Biochemist: Which surface of the target, a bacterial nucleotidyltransferase domain-containing protein, does this nanobody cover? Both chains are numbered sequentially, with no antibody scheme.

Target: MNNIKNINKYLKSAKHIRTINDLKRFLKDYFKGTDVKIYLFGSRARGDNSIYSDIDLAVKSDEDIKEKISLLTEILEESYLPYKVDIVDLKNNSYLEEIVKKEGIRWI

Starting nanobody: QLQLVESGGGLVQAGGSMRLSCAASGTLSILFMGWHRQAPGKQRELVAKIQDEGTYYDDSVKGRFTISRDNTKNTVYLQMNSLKVEDTAVYYCAALALTPDLLWYWGQGTQVTVSS

Folding the sequences together gives this model.
Amino acid sequence: MNNIKNINKYLKSAKHIRTINDLKRFLKDYFKGTDVKIYLFGSRARGDNSIYSDIDLAVKSDEDIKEKISLLTEILEESYLPYKVDIVDLKNNSYLEEIVKKEGIRWI
Amino acid sequence: QLQLVESGGGLVQAGGSMRLSCAASGTLSILFMGWHRQAPGKQRELVAKIQDEGTYYDDSVKGRFTISRDNTKNTVYLQMNSLKVEDTAVYYCAALALTPDLLWYWGQGTQVTVSS
């Protein structure tokens, strides 16, 4: 019952996600109370993006967040955000860690 | 809107020092400020960046360049010491601001020429 209400809350909130600023605010609430850190990387972090380039997010956590990421992906599919959001886990990904170290911008 | 105005730059002898300044004006939230450079025939590259969580330097400038910020003036500085001929480039101030969407703002660039 509480899980169903939480999922419905987030799906209803997804209808208010239209801009990148909305996305950032949603992510702060979604990961509230967790150890999750989120870094923007890729073309938008480098500044060579087009207007509709993907939003590439790297997520760092000591906890297992696979299900939380999977739910997040479903929520964003229900949003009005006109960008694809690619979410990649930094755990055990030394290549991505080096990219994020150089170009990453801490979001959360 | 956000405007970035660079100052400093010019001609300097190898081994010398130079300080670049970038003043940001506007009402936007700035997530990041930094310096990029572009040498003739090369791609623009990140030199140094500063955000609340700390600083980053390209390996080619570590120990020689220092980025700093004066939050009271919304200004970022790049102190360049022990300059080398290979540091010759147009230096750009850059900021990533959070609007409804993420937008990069770039200064017009300032030429730094290091003579041997």

Structural biologist: It covers the target's strand residues L40 and I105 to W107, plus mostly helical patches around I20, R44 and K101. The structures are modelled, and every verdict on binding is a prediction drawn from them, not a measurement. Each variant is compared with its parent, the best design so far.

Biochemist: What comes of L to D at position 98, in the binder's CDR3?

Structural biologist: L98 rests against target N21. The variant is superior by the score and becomes the parent. D98 forms a salt bridge with target K24, and that charge pairing probably outweighs the backbone hydrogen bonds lost by binder P100.

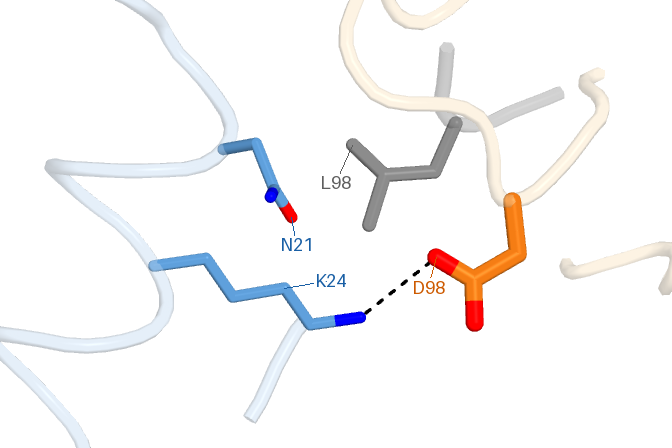
L to D at position 98 beside target N21 and K24, with the old side chain gray, the new orange and the target blue. These views use one predicted model apiece and draw its polar contacts as dashes; the discussion ignores those that don't recur across predictions.

Biochemist: And W to N at position 104, also in CDR3?

Structural biologist: W104 hydrogen-bonds to the target's R44 backbone and lies against A45, R46, G47 and I105. The variant underperforms in silico. It has no reliable pose, but asparagine is plausibly a poor substitute for a broad ring.

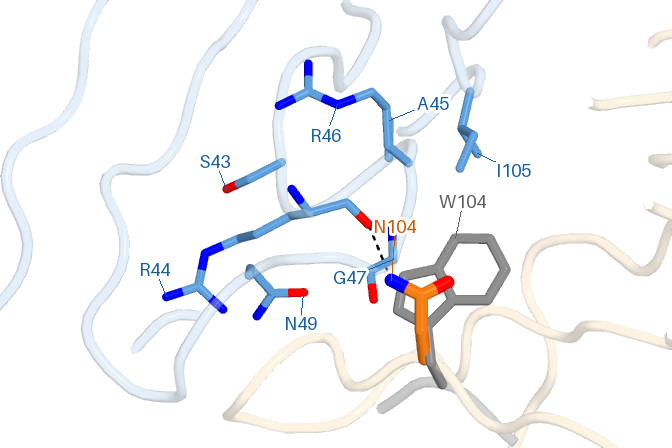
W to N at position 104, with target R44 to G47 and I105.

Biochemist: What about W to S at position 104?

Structural biologist: This removes the same ring from target R44 to G47, and is predicted to be very harmful. The binder cannot be placed with confidence; serine presumably leaves even more of that patch uncovered.

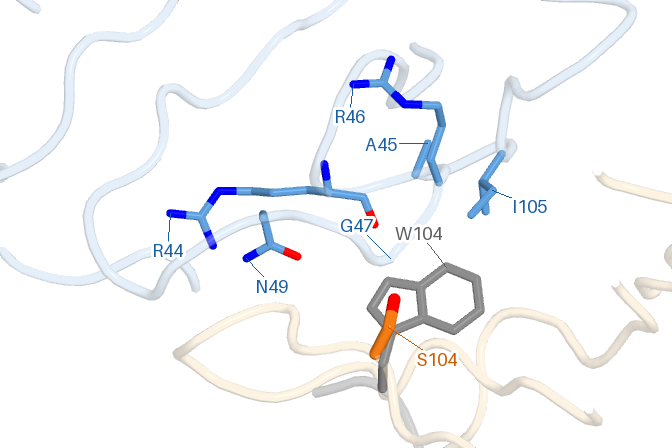
W to S at position 104, near target R44 to G47.

Biochemist: In CDR2, how does Y to H at position 56 fare?

Structural biologist: Y56 leans on target K101 and K102. The edit is predicted to be harmless, but without a gain the parent stays. Histidine keeps both contacts and hydrogen-bonds to K101's backbone, perhaps offsetting a bond lost between binder K49 and target K102.

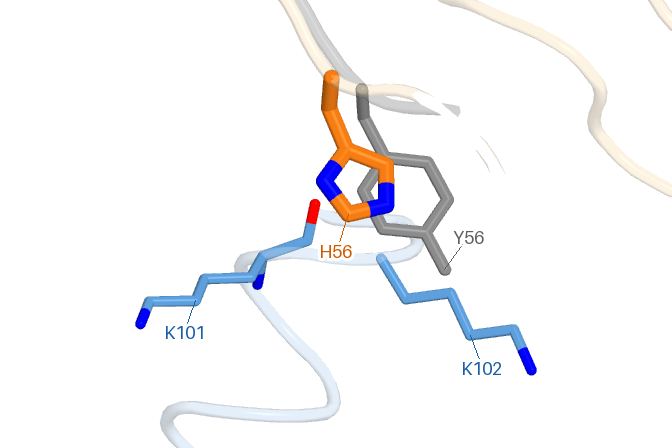
Y to H at position 56, with target K101 and K102.

Biochemist: And E to Q at position 53, in the same loop?

Structural biologist: E53 sits against target R106. The score is essentially unchanged. Q53 finds no lasting partner and its CDR2 neighbors lose contacts, but new CDR3 hydrogen bonds to target T19 and N21 may compensate.

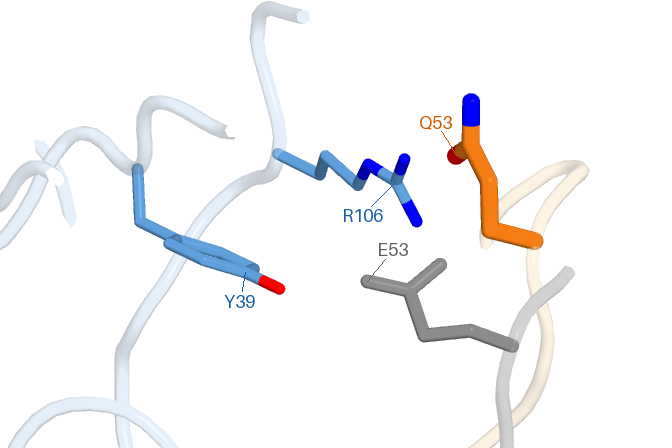
E to Q at position 53, with target Y39 and R106.

Biochemist: What does L to I at position 31 do in CDR1?

Structural biologist: L31 only grazes target I105, R106 and W107. The variant ties with the parent in silico. Isoleucine brushes those residues and target K24, so the contact seems too light for branching to matter.

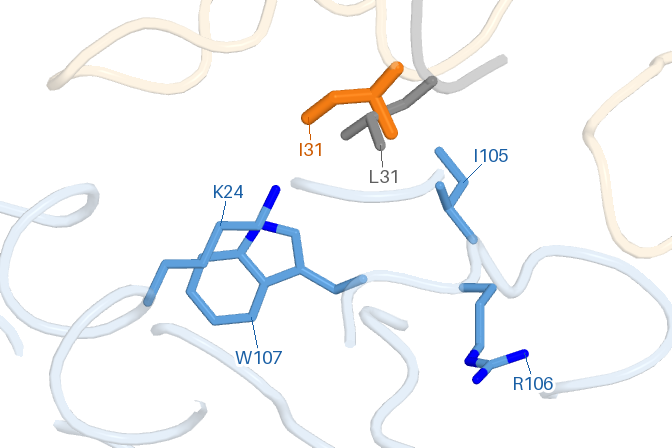
L to I at position 31, near target K24 and I105 to W107.

Biochemist: Suppose P to W at position 100 comes with W to D at position 104?

Structural biologist: P100 touches target N21, while W104 covers target R44 to G47. The pair is far inferior by the score and yields no trustworthy pose. Losing the ring at 104 could suffice, so the effect at 100 remains unknown.

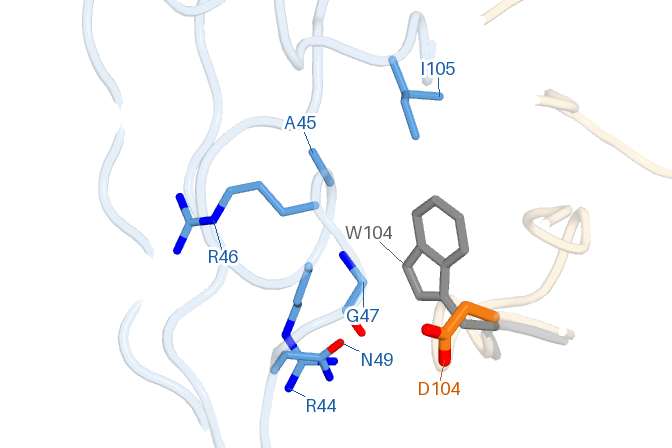
W to D at position 104, laid onto the parent's pose, with target R44 to G47.

Biochemist: How about L to T at position 102, in CDR3?

Structural biologist: L102 nestles among target I20, L40 and W107. The modelled interaction gets weaker. The new pose is uncertain, but a shorter side chain probably fills this hydrophobic site poorly.

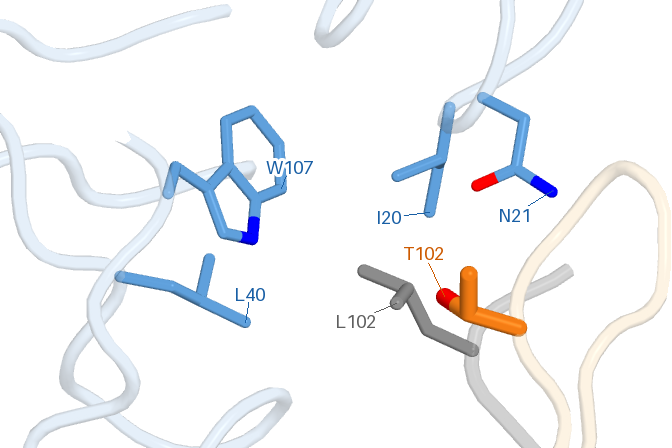
L to T at position 102, with target I20, L40 and W107.

Biochemist: And L to V at position 102?

Structural biologist: Replacing leucine in that same cluster with valine underperforms badly in silico, again without a dependable pose. Valine is nonpolar, so leucine's reach and shape seem to matter beyond greasiness alone. Why it fares worse than threonine is unexplained.

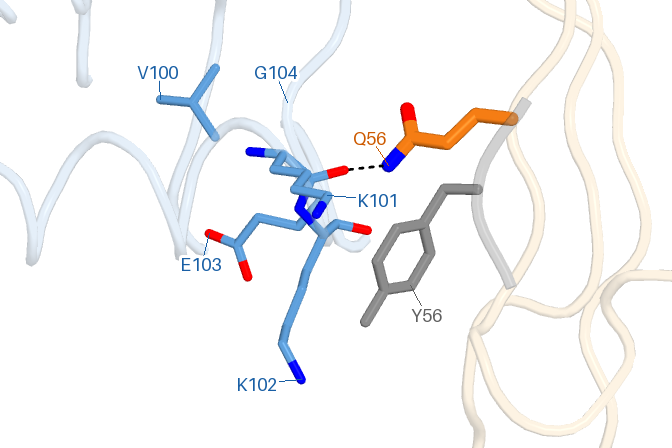
L to V at position 102, beside target I20, L40 and W107.

Biochemist: What happens with Y to Q at position 56?

Structural biologist: The ring lying on target K101 and K102 goes, and the modelled interaction holds steady. Glutamine hydrogen-bonds to both residues' backbones, which may make up for the lost packing and for binder K49's lost bond to K102.

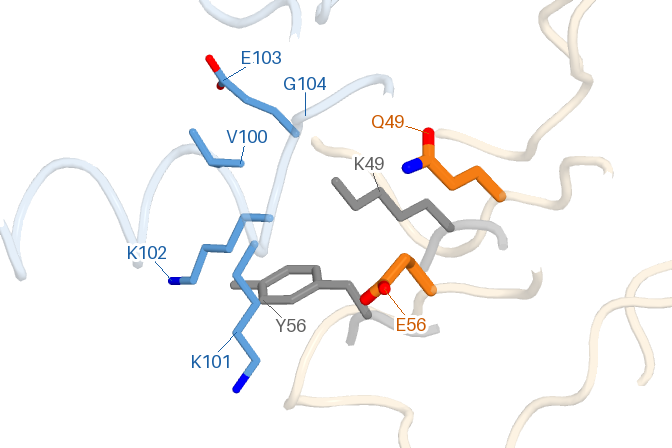
Y to Q at position 56, with target V100 to G104.

Biochemist: And K to Q at position 49 together with Y to E at position 56?

Structural biologist: K49, in CDR2, bonds to the target backbone at K102 and G104, while Y56 contacts K101 and K102. The combination is predicted to be harmful. Both new residues merely skim the target, the pose shifts, and binder Q51 and L96 leave target I105. CDR2 may have lost its anchoring, though neither edit can be blamed alone.

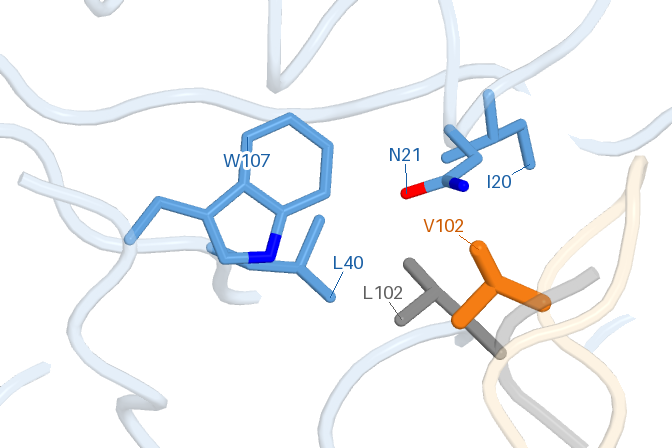
K to Q at position 49 and Y to E at position 56, with target V100 to G104.

Biochemist: What of Y to R at position 56?

Structural biologist: The parent still has tyrosine against target K101 and K102, and this variant is inferior by the score. Arginine touches K101 and bonds to its backbone but loses K102, which histidine and glutamine both engage. Positive charge beside two lysines may also cost something.

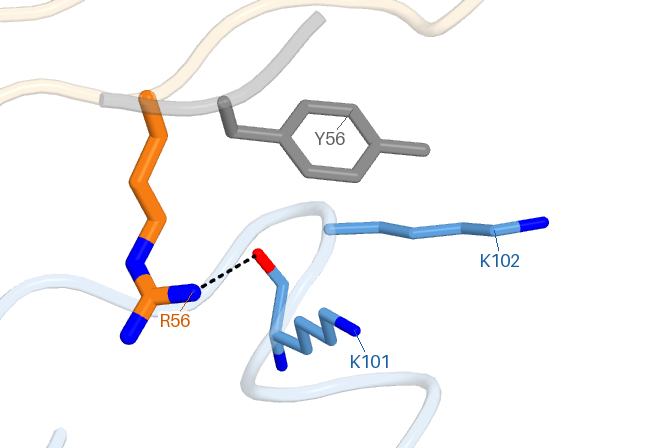
Y to R at position 56, beside target K101 and K102.

Biochemist: Back in CDR3, what about L to S at position 96?

Structural biologist: L96 presses on target I105. The modelled interaction gets much weaker, and no convincing pose emerges. Small, polar serine likely leaves a gap over that isoleucine.

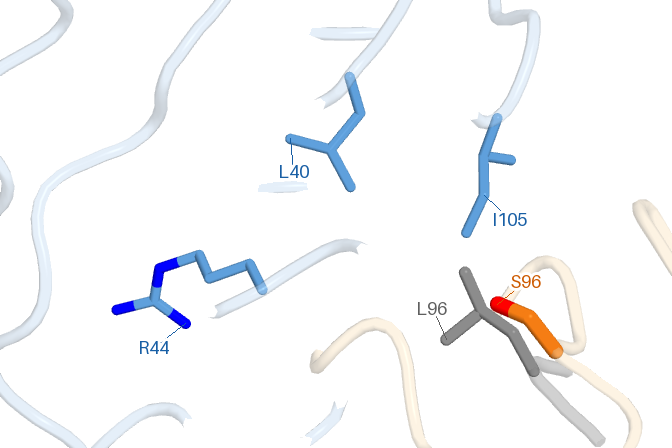
L to S at position 96, with target L40, R44 and I105.

Biochemist: And W to H at position 104?

Structural biologist: Tryptophan spans target R44 to G47 and I105. This edit is predicted to be harmless, though it is not kept. Histidine retains the R44 backbone bond and contact with A45 and G47, suggesting that a flat ring with a hydrogen-bond donor is what asparagine and serine lack.

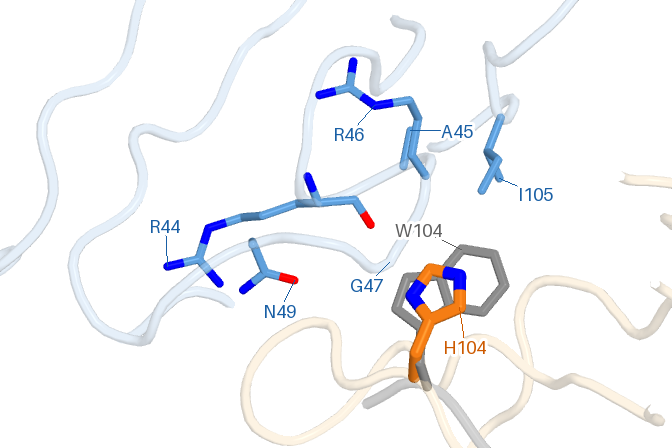
W to H at position 104, with target R44 to G47 and I105.

Biochemist: How does T to L at position 99 do?

Structural biologist: T99, in CDR3, has no stable contact with the target. The variant outperforms the parent in silico and replaces it. Leucine takes over from binder P100 against target N21, while binder D98 gains a hydrogen bond to target W107. The added nonpolar bulk may seat the loop better.

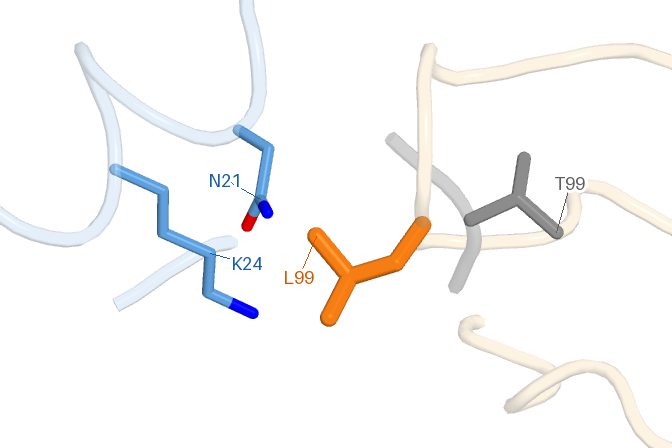
T to L at position 99, with target N21 and K24.

Biochemist: What about F to L at position 32 with L to F at position 96?

Structural biologist: Both old residues touch target I105, from CDR1 and CDR3 respectively. The variant is far superior by the score and becomes the parent. Both positions keep I105, F96 also reaches target L40, and binder L99 and L102 gain target I20 and R44 respectively. Moving the ring probably improves the hydrophobic fit, but neither edit is tested alone.

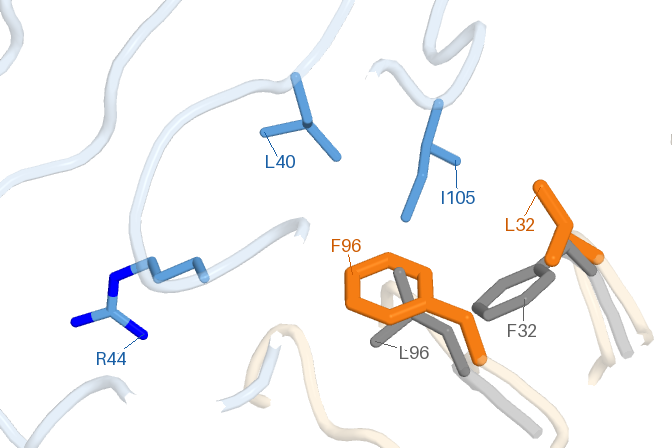
F to L at position 32 and L to F at position 96, with target L40, R44 and I105.

Biochemist: Then F to L at position 96 with L to I at position 99?

Structural biologist: F96 contacts target L40 and I105; L99 contacts target I20 and N21. Together the edits are predicted to be very harmful. The new residues keep only I105 and N21, and binder K49 loses both bonds to the target backbone. Reduced hydrophobic reach is a likely cause, with each edit's share unclear.

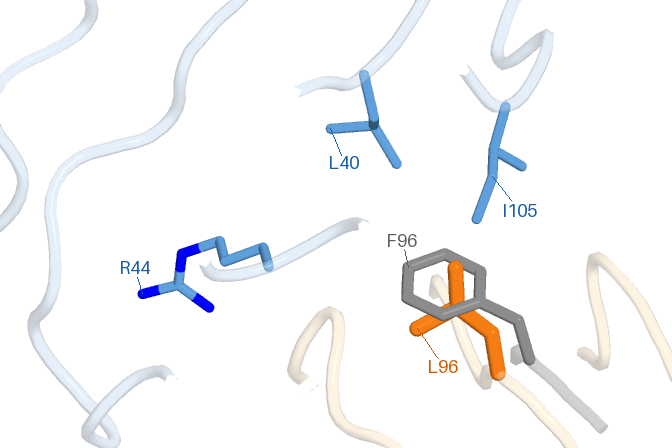
F to L at position 96, near target L40, R44 and I105.

Biochemist: And E to Y at position 53?

Structural biologist: In this parent, E53 lies along target R106 and forms a salt bridge with it. The variant is level by the score. Tyrosine keeps the contact without the bridge, so that charge pair appears dispensable.

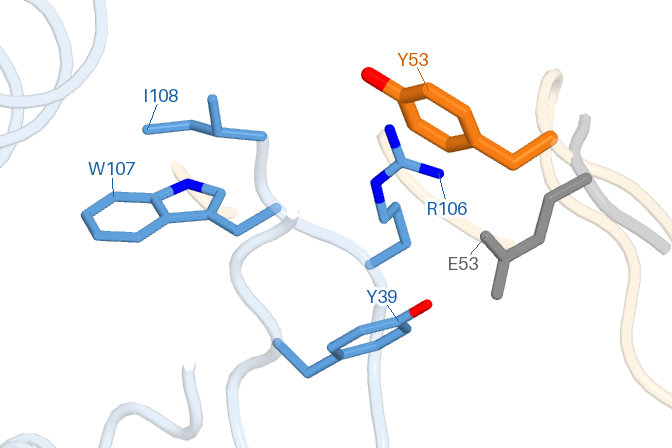
E to Y at position 53, with target Y39 and R106 to I108.

Biochemist: Which design is best overall?

Structural biologist: The one carrying L32, F96, D98 and L99, which far outperforms the start in silico and has a confidently predicted interface.

Its sequence is: QLQLVESGGGLVQAGGSMRLSCAASGTLSILLMGWHRQAPGKQRELVAKIQDEGTYYDDSVKGRFTISRDNTKNTVYLQMNSLKVEDTAVYYCAAFADLPDLLWYWGQGTQVTVSS

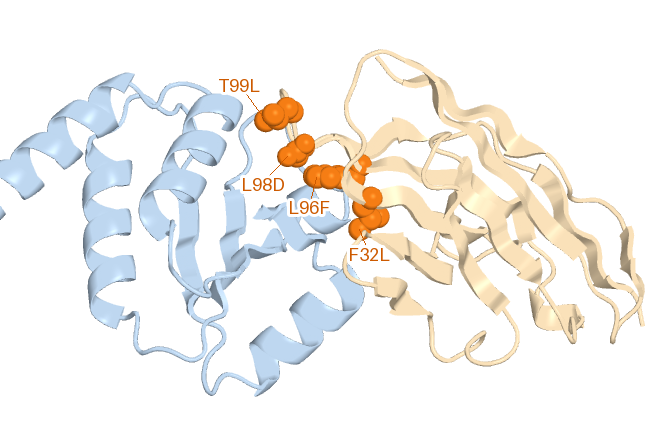
The final complex, with the target pale blue, the binder pale orange and side chains differing from the start as orange spheres.

Biochemist: So what does this target want from a binder?

Structural biologist: The predictions favor a well-filled hydrophobic center over target I20, L40, I105 and W107: leucines at binder positions 99 and 102, and phenylalanine at 96 paired with leucine at 32. Around it, they favor aspartate at 98 facing target K24, and a hydrogen-bonding ring, tryptophan or histidine, at 104. Binder K49 and a tyrosine, histidine or glutamine at 56 suit the target's K101 to G104 stretch, while positions 31 and 53 tolerate the edits tried. They argue against shortening 102, serine at 96, small ringless residues at 104, arginine at 56, and glutamine at 49 combined with glutamate at 56.